# Designing an antibody Fv against a fimbrial-type adhesion domain

The site on this fimbrial-type adhesion domain-containing protein from Yersiniaceae posed a problem of mixed chemistry. Acidic and basic side chains lay among nonpolar ones, on strands and loops that also exposed backbone groups. A binder had to cover the nonpolar surface while supplying partners for the polar groups it shielded from water.

Target sequence: MFLRTGDNTLSGQLNYGVYVDTTRPQAGTYNLNFYLGKYQGSFTPVSHALNVRLTACTVTTPSQIRFGTVDAGSVAPVISPDSGIDLACNGRAPTVNVSYSAQAVSPTQTSSQLVMSNGQNQAQGTVRGFIGNGADADVGCNDAATSIHFGSPAKSLLANAASNQSHTIPLKWVLCPNATPVLGEGRASATLDIIWQ

Starting Fv: VH: QVQLQESGPGLVKPSETLSLTCTVSGGSISGYRWSWIRQPPGKGLEWIGYITSEGFTRYNPSLRSRVTISVDTSKNQFSLKLSSVTAADTAVYYCARVERNKESGNSYLDIWGQGTMVTVSS VL: DIQMTQSPSSLSASVGDRVTITCQASQDIDSYLNWYQQKPGKAPKLLIYDATSLQTGVPSRFSGSGSGTDFTFTISSLQPEDIATYYCQQNFNGPWTFGLGTKVDIK

Structure prediction before any mutation:
């Protein structure tokens, strides 16, 4: 099927199948390249990314962490409620590897400190995140090395974890208020990407 | 139908290590946190700590130097060790499942074992 | 550590009475408060989580309210089987802590 001169659109459906050799399955992104013919012997290149995963996980994370009300002038660290990242995994592979990366949305003071600001962009303090083994420690405002580093390459959380079961990875946040109080509701934001293979 | 049962010695000598095991039946240990709580006779409840099936732990700071919680997923069990015990460690010890509201992050102890009395005596 | 102050420490009421127990946190804990019932010689049982949410299988005469620092637990019509000690518990941050309990008896 094709359009002739004077038509504004050409549409059609191409059905194709992909054979996957199941004797050596490998997770990854596979670029499938084929040519879609418009006219005799003339083909337009088409690329599709096929993402092959041996294990599928459903990830549940908190969308918001609330520190509550902090007394004006207090510099004591405020630890968030305990939270976590829940994975419900299934698949053909016996194990799964889980990693994370993080990106700051709010300004940062350092690679591991988000700036918390009120609605007028006045800094009220800094926030550190702790995940996995870092969240098991008695963490505070000076624990830079074990904290989440925003903009860093992905870091391992679980290696060779059992597939076909649920996993919980601890998550904890610490608010470090500034000595000079700045009133108002404070916010800081980051994205946390969970990757499994 | 999930049930938790504590087991271990009821009597421990001072300075020794208290060791307890919680066996989970009727459900999987994966996907939850598992906690130990104690209650001295006639007194209130004290949280000891928890562990996940992946081995992540959190301990009450007051006990952290003496406490170890571990998990054996192949046996569907988790355990408590409390070192250097004194008479102040005499209590009923409970194991409990930690459930979590995934939206709010609130944690709560939704299933408890029946408890086991541990006496520390010279 | 967050301290949880329960009031009263004990009370006696008649069957059918409305019973109110209060719990005050030493700092704002949002709604990260749970209520447990412990009958003599038994393990605690979860009644209320998230300050207001009734656990599955718990009778509707039990309810919870409040947020921030001040929380209330109510039994709308006391029954003989409600003789127990009731504990509030926070899990907002620090070590998880319980109130000292409120013992409820029948007159």
């Amino acid at each position: 099927m094709f359009l002739r001169t004077g038509d504004n659109t050409l549409s059609g459906q191409l059905n194709y199948g992909v054979y996957v050799d199941t004797t050596r399955p490998q997770a990854g992104t596979y670029n499938l390249n084929f040519y879609l013919g418009k006219y005799q012997g003339s083909f337009t290149p088409v690329s599709h990314a096929l993402n092959v995963r041996l294990t599928a996980c459903t990830v549940t994370t908190p969308s918001q962490i609330r520190f509550g009300t902090v007394d004006a002038g207090s510099v004591a660290p405020v630890i968030s409620p305990d939270s976590g990242i829940d994975l419900a995994c299934n698949g053909r592979a016996p194990t799964v590897n889980v990693s994370y990366s993080a990106q700051a949305v709010s300004p940062t003071q350092t690679s591991s400190q988000l700036v918390m600001s009120n609605g007028q962009n006045q800094a009220q303090g800094t926030v550190r995140g702790f995940i996995g083994n870092g969240a098991d420690a008695d963490v505070g405002c000076n624990d830079a090395a074990t904290s989440i580093h925003f903009g860093s390459p992905a870091k391992s959380l679980l290696a060779n974890a059992a597939s076909n079961q649920s996993h919980t990875i601890p998550l904890k946040w610490v608010l470090c208020p500034n000595a000079t109080p700045v009133l108002g509701e404070g916010r800081a934001s980051a994205t946390l990407d969970i990757i499994w293979q | 139908q999930v049930q938790l049962q504590e087991s271990g010695p009821g009597l421990v000598k001072p300075s020794e290590t208290l060791s307890l095991t919680c066996t989970v039946s009727g459900g999987s240990i994966s996907g939850y946190r598992w906690s130990w709580i104690r209650q001295p006779p006639g007194k209130g409840l004290e949280w000891i700590g928890y562990i996940t099936s992946e081995g992540f732990t959190r301990y009450n700071p007051s006990l952290r130097s003496r406490v170890t919680i571990s998990v054996d997923t192949s046996k569907n069990q988790f355990s408590l060790k409390l070192s250097s015990v004194t008479a102040a460690d005499t209590a009923v010890y409970y194991c409990a499942r930690v459930e979590r509201n995934k939206e709010s992050g609130n944690s709560y102890l939704d299933i408890w074992g029946q408890g086991t009395m541990v006496t520390v005596s010279s | 550590d967050i301290q949880m102050t329960q009031s009263p420490s004990s009370l006696s009421a008649s069957v059918g009475d409305r019973v109110t127990i209060t719990c005050q946190a030493s700092q704002d804990i949002d709604s990260y408060l749970n209520w447990y019932q412990q009958k003599p010689g038994k393990a605690p049982k979860l009644l209320i989580y998230d300050a207001t949410s009734l656990q599955t299988g718990v009778p509707s005469r039990f309810s919870g309210s409040g947020s921030g620092t001040d929380f209330t637990f109510t039994i709308s019509s006391l029954q003989p089987e409600d003789i127990a000690t009731y504990y509030c518990q926070q899990n907002f941050n620090g070590p998880w802590t319980f109130g000292l309990g409120t013992k409820v008896d029948i007159k």

Nothing here was measured in an experiment; every structure and outcome was computed. Binder residues carry the prefix HC (heavy chain) or LC (light chain), numbered sequentially along each chain, and residues without a prefix belong to the target. Each mutant was compared with the parent sequence, meaning the best design at that point.

## HC R58I

HC R58, in CDR-H2, lay against D82 and formed a salt bridge with it, but also sat near the like charge of K172. For the isoleucine variant, the predicted strength of binding shrank, and the parent sequence was kept.

The mutant could not be placed on the target reliably, so its contacts were unknown. Isoleucine cannot pair with a carboxylate, and the salt bridge was probably worth more than any relief from repulsion by K172.

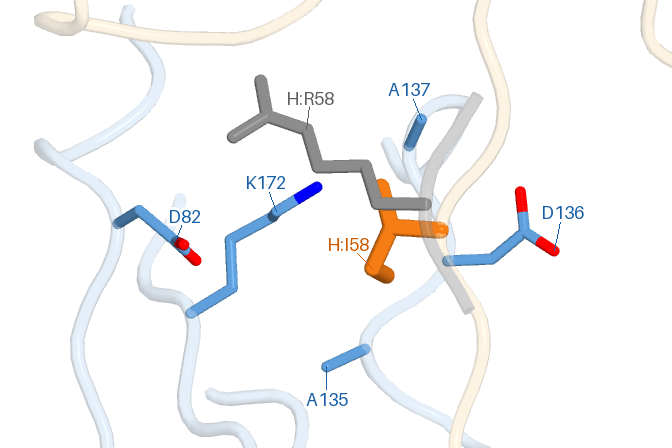
HC R58I is shown with target D82, D136 and K172, with the old side chain in gray, the new one in orange and target residues in blue. Only one of the repeated predictions is pictured each time, with dashes for its possible hydrogen bonds; the discussion ignores those that don't recur across predictions.

## HC S30Y

The small HC S30, in CDR-H1, touched only Q165. Here tyrosine was examined in its place. Modelled binding was greatly enhanced, and the mutant became the parent sequence.

The tyrosine kept the contact with Q165 and extended it to A162 and H167. Its broad ring probably covered surface that serine was too short to reach.

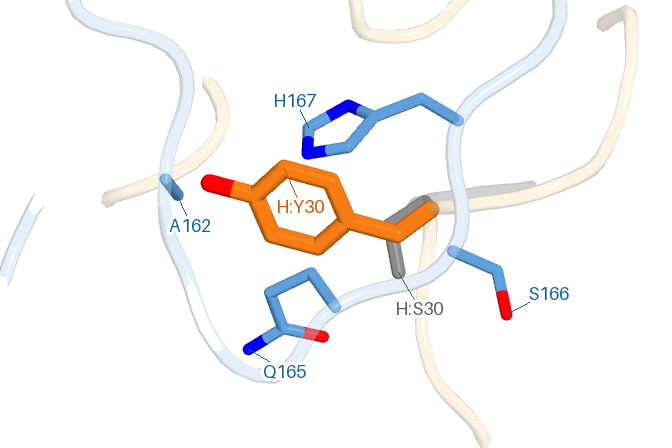
HC S30Y is shown with target A162, Q165 and H167.

## HC F56R

HC F56, in CDR-H2, rested on G132, N133, L158, I169 and P170. With arginine substituted, the computed verdict was binding much weakened relative to the parent sequence, and the replacement was dropped.

No dependable bound structure emerged. The leucine, isoleucine and proline formed a nonpolar patch well suited to a phenyl ring, and a charged group would likely have shed water there with little in return.

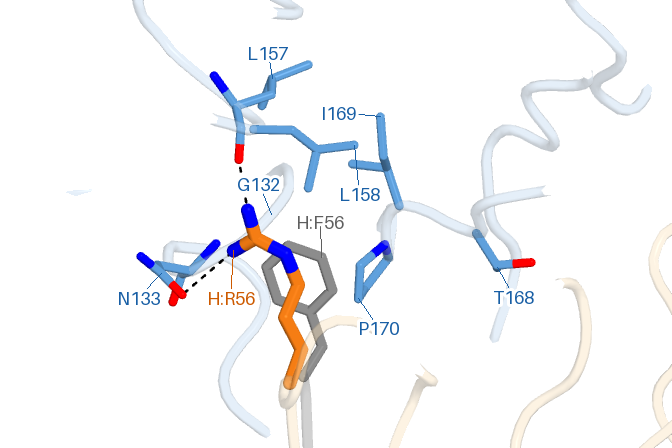
HC F56R is shown with target G132, N133, L158, I169 and P170.

## HC Y30S, HC E54T and LC D30F

This mutant combined three replacements. HC Y30 had covered A162, Q165 and H167. HC E54, in CDR-H2, had packed against L158 and H167 and hydrogen-bonded to H167 and the T168 backbone. LC D30, in CDR-L1, had formed a salt bridge with R66. Together the replacements amounted to a large downgrade in predicted binding, and none was retained.

The position of the Fv on the target became uncertain. Removing a ring and two carboxylates could have disturbed several regions at once, so this mutant could not show which loss mattered most.

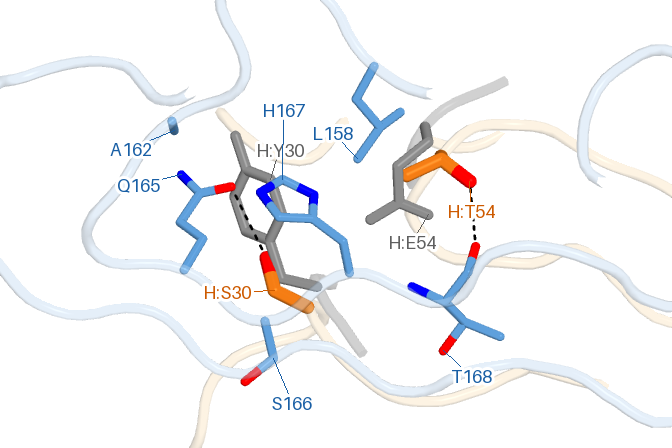
HC E54T and HC Y30S are shown with target L158, A162, Q165, H167 and T168.

## HC G31T

HC G31, in CDR-H1, made a backbone-to-backbone hydrogen bond with S166. Under the threonine replacement, the interface was predicted to become much weaker, so glycine stayed.

Threonine touched S166 and made a backbone-mediated hydrogen bond with T168, but the original bond was gone. Glycine permits close approaches and backbone angles that other residues find difficult, and a branched side chain may have shifted the loop out of alignment.

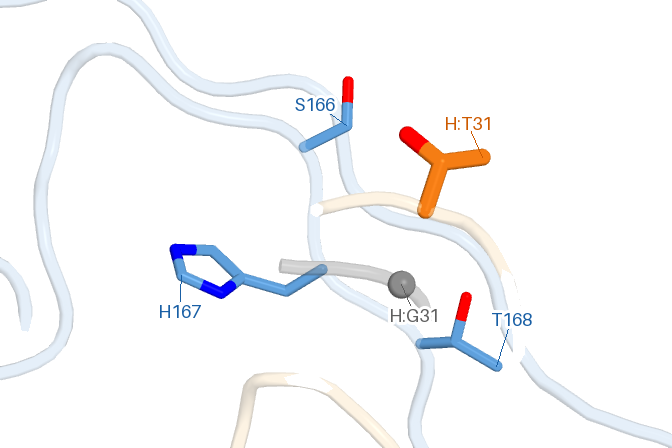
HC G31T is shown with target S166, H167 and T168.

## HC E54R

This replacement reversed the charge of HC E54, which lay against L158 and H167 and hydrogen-bonded to H167 and the T168 backbone. For the arginine variant, the computed strength of binding fell sharply, and the parent sequence stood.

The modelling did not settle on a trustworthy complex. Arginine is longer than glutamate and its side chain donates hydrogen bonds instead of accepting them, so it probably could not fill the same role beside H167.

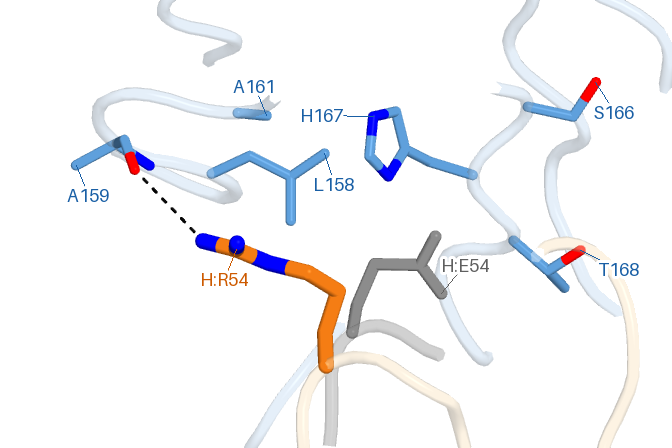
HC E54R is shown with target L158, H167 and T168.

## HC E54D

Here aspartate was examined at the same position, keeping the charge but shortening the side chain that contacted L158, H167 and T168. Predicted binding was enhanced, and HC D54 joined HC Y30 in the parent sequence.

Aspartate retained the packing against L158 and H167 and the hydrogen bond to H167, although the bond to the T168 backbone disappeared. Elsewhere, LC D28 gained a hydrogen bond to the T69 backbone, and LC F92 formed a backbone-to-backbone bond with D82. The local contacts did not explain the gain, but the shorter acid may have let the whole Fv seat better.

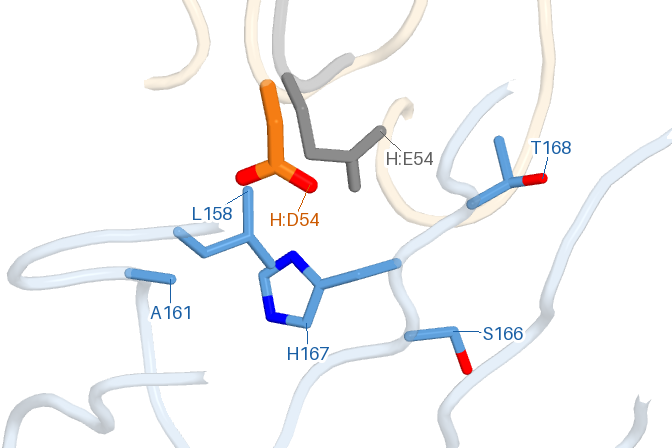
HC E54D is shown with target L158, H167 and T168.

## HC Y30S

HC Y30, still covering A162, Q165 and H167, was returned to serine, this time alone. The prediction was weakened binding relative to the parent sequence, so tyrosine remained.

Serine reached only Q165. HC T52 and HC R100 also lost their contacts with T168, and LC F92 lost its backbone bond with D82. The reversal supported the inference that the ring added useful surface, and suggested that it also steadied other contacts.

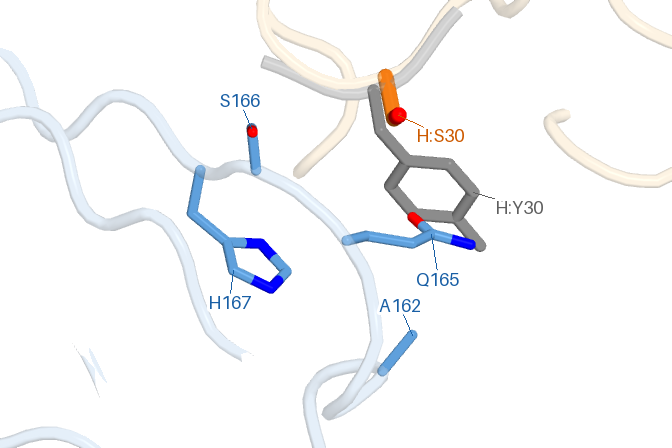
HC Y30S is shown with target A162, Q165 and H167.

## HC D54S

HC D54 packed against L158 and H167 and hydrogen-bonded to the histidine. Exchanging it for serine proved a large downgrade to modelled binding and was not carried forward.

Serine still hydrogen-bonded to H167 but no longer packed against either residue, and HC T52 and HC R100 let go of T168. A hydrogen bond alone was apparently insufficient, with the charge or bulk of the carboxylate likely contributing too.

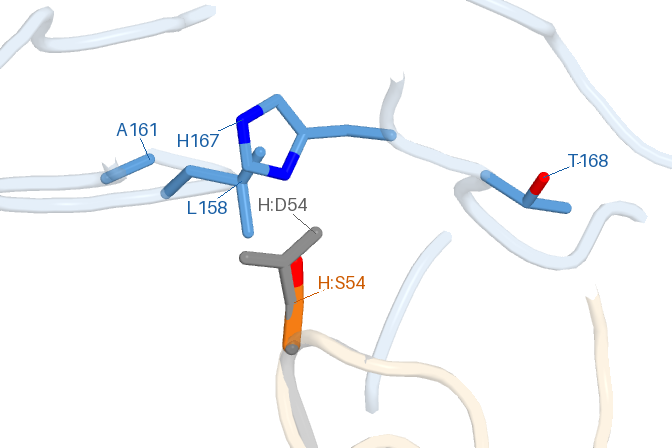
HC D54S is shown with target L158, H167 and T168.

## HC G31N

Asparagine replaced HC G31, whose backbone was paired with that of S166. Under this replacement, the computed interface became weaker, and glycine was again kept.

Asparagine touched S166 without preserving the backbone bond. HC R58 gained a backbone-mediated hydrogen bond with D136, while HC T52 and HC R100 lost contact with T168. Both threonine and asparagine had therefore broken the pairing with S166, suggesting that it left little room for a side chain.

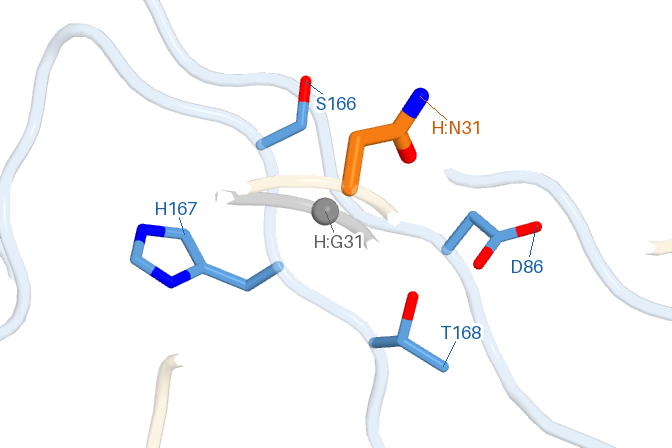
HC G31N is shown with target S166, H167 and T168.

## HC D54F

Phenylalanine was put in place of HC D54, the acid that lay against L158 and hydrogen-bonded to H167. For this variant, the expected strength of binding dropped steeply, and aspartate was retained.

The ring packed against L158, A159 and A161 but left H167. The contacts of HC T52 and HC R100 with T168 vanished, as did the bond from LC D28 to the T69 backbone. New nonpolar contact seemingly could not substitute for an acid beside the histidine.

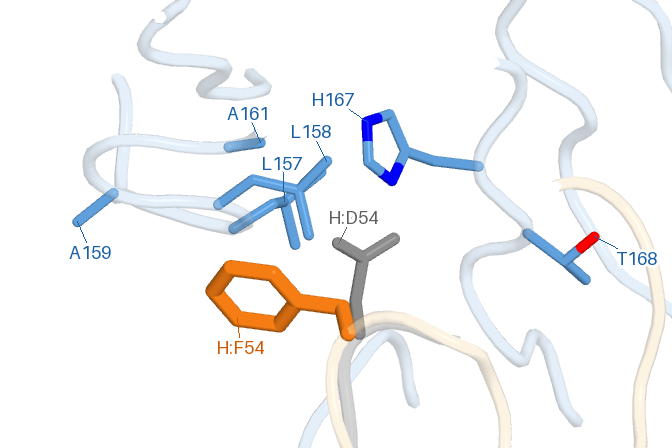
HC D54F is shown with target L158, A159, A161 and H167.

## LC D30L, LC S31D and LC W96R

Here three light-chain replacements were examined together. In CDR-L1, LC D30 had formed a salt bridge with R66, while LC S31 had no persistent target contact. In CDR-L3, LC W96 had rested against D82. Predicted binding was enhanced, and all three entered the parent sequence.

LC D31 took over the salt bridge with R66, LC L30 packed against R66 and G68, and LC R96 paired with D82. HC T57 gained a backbone-mediated hydrogen bond with D136, and HC K102 came to lie against T60 and D86. HC R58 lost its packing on D82 but kept its salt bridge, and LC F92 lost its backbone bond with D82. Better charge pairing and added packing were plausible causes, although no replacement was tested alone.

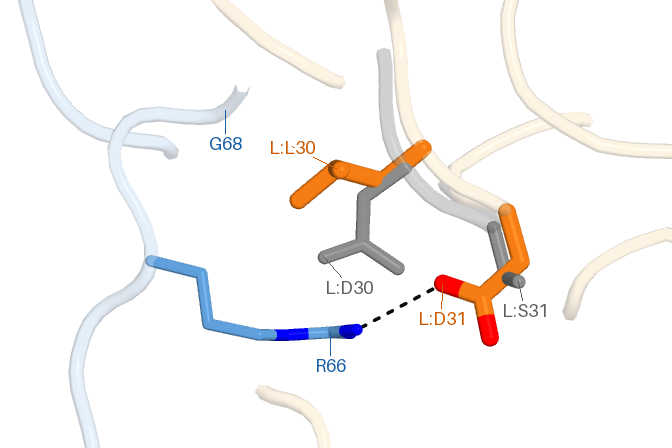
LC D30L and LC S31D are shown with target R66 and G68.

## HC Y32R

HC Y32, in CDR-H1, only grazed T168. With arginine there, binding was predicted to be essentially unchanged relative to the parent sequence, which was kept.

Arginine likewise just brushed T168. HC K102 gained a salt bridge with D86, while HC Y30 lost contact with H167 and HC T57 lost its bond with D136. These shifts may have offset one another, and the position itself appeared peripheral.

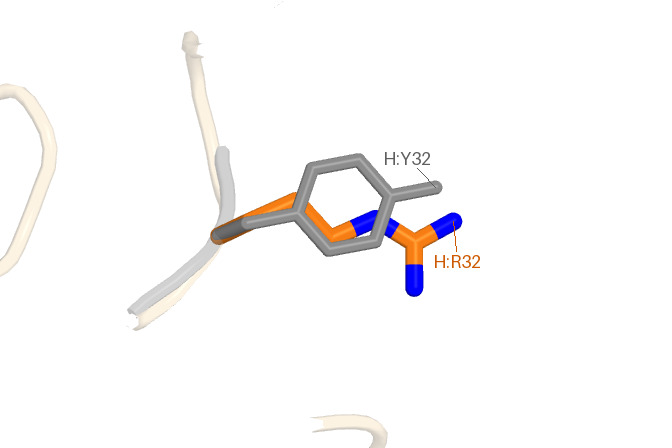
HC Y32R is shown, with no target residue close enough to be drawn.

## HC T57K, LC L30N and LC N93I

HC T57, in CDR-H2, had made a backbone-mediated hydrogen bond with D136, and LC L30 had covered R66 and G68. LC N93, in CDR-L3, had touched I79 and hydrogen-bonded to its backbone. Replacing all three was a downgrade to computed binding, and the set was discarded.

HC K57 preserved the bond with D136, but LC N30 made no lasting contact, and LC I93 touched I79 without the hydrogen bond. Contacts from HC Y50 to D82, HC K102 to T60 and LC D28 to the T69 backbone were also lost. The light-chain replacements looked the likelier causes, but their effects were not separated.

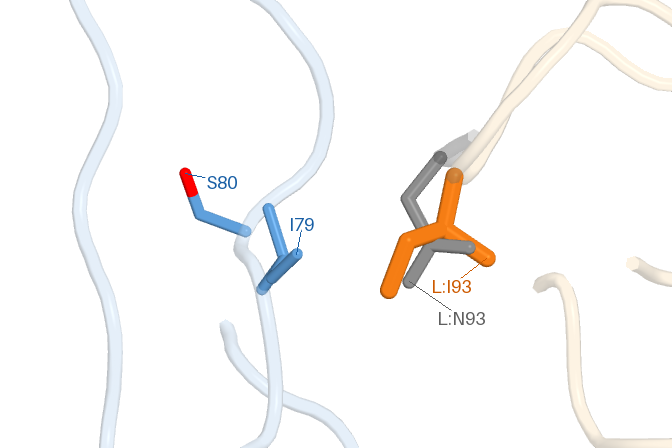
LC N93I is shown with target I79 and S80.

## The resulting design

The best design carried HC S30Y, HC E54D, LC D30L, LC S31D and LC W96R. It was predicted to bind far better than the starting Fv, and its interface was modelled with confidence.

Final Fv: VH: QVQLQESGPGLVKPSETLSLTCTVSGGSIYGYRWSWIRQPPGKGLEWIGYITSDGFTRYNPSLRSRVTISVDTSKNQFSLKLSSVTAADTAVYYCARVERNKESGNSYLDIWGQGTMVTVSS VL: DIQMTQSPSSLSASVGDRVTITCQASQDILDYLNWYQQKPGKAPKLLIYDATSLQTGVPSRFSGSGSGTDFTFTISSLQPEDIATYYCQQNFNGPRTFGLGTKVDIK

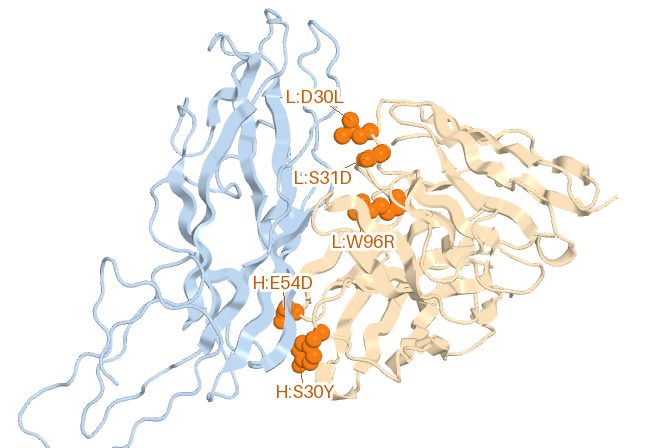
The whole final complex is shown with the target in pale blue, the binder in pale orange and the side chains that differ from the start as orange spheres.

## What the predictions favored at this site

The clearest preferences lay in the heavy chain. The predictions favored a ring at HC 30 over A162, Q165 and H167, glycine at HC 31 against the S166 backbone, a short acid at HC 54 beside H167, and phenylalanine at HC 56 on the patch formed by L158, I169 and P170. Arginine at HC 58 was preferred to isoleucine opposite D82, while HC 32 accepted either tyrosine or arginine.

In the light chain, the favored combination was leucine at LC 30, an acid at LC 31 facing R66, and arginine at LC 96 facing D82. Asparagine at LC 93 offered a bond to the I79 backbone, although all this evidence came from grouped replacements. HC R33 and HC Y50 on D82, HC R100 on D86, HC R64 on D138, LC D28 on T69, and LC Y32 and LC F92 on P81 also supported the modelled interface but were never varied.

The predictions argued against adding a side chain at HC 31, shrinking HC 30 to serine, placing a positive charge at HC 56, or giving up the acid at HC 54 or the salt bridge at HC 58.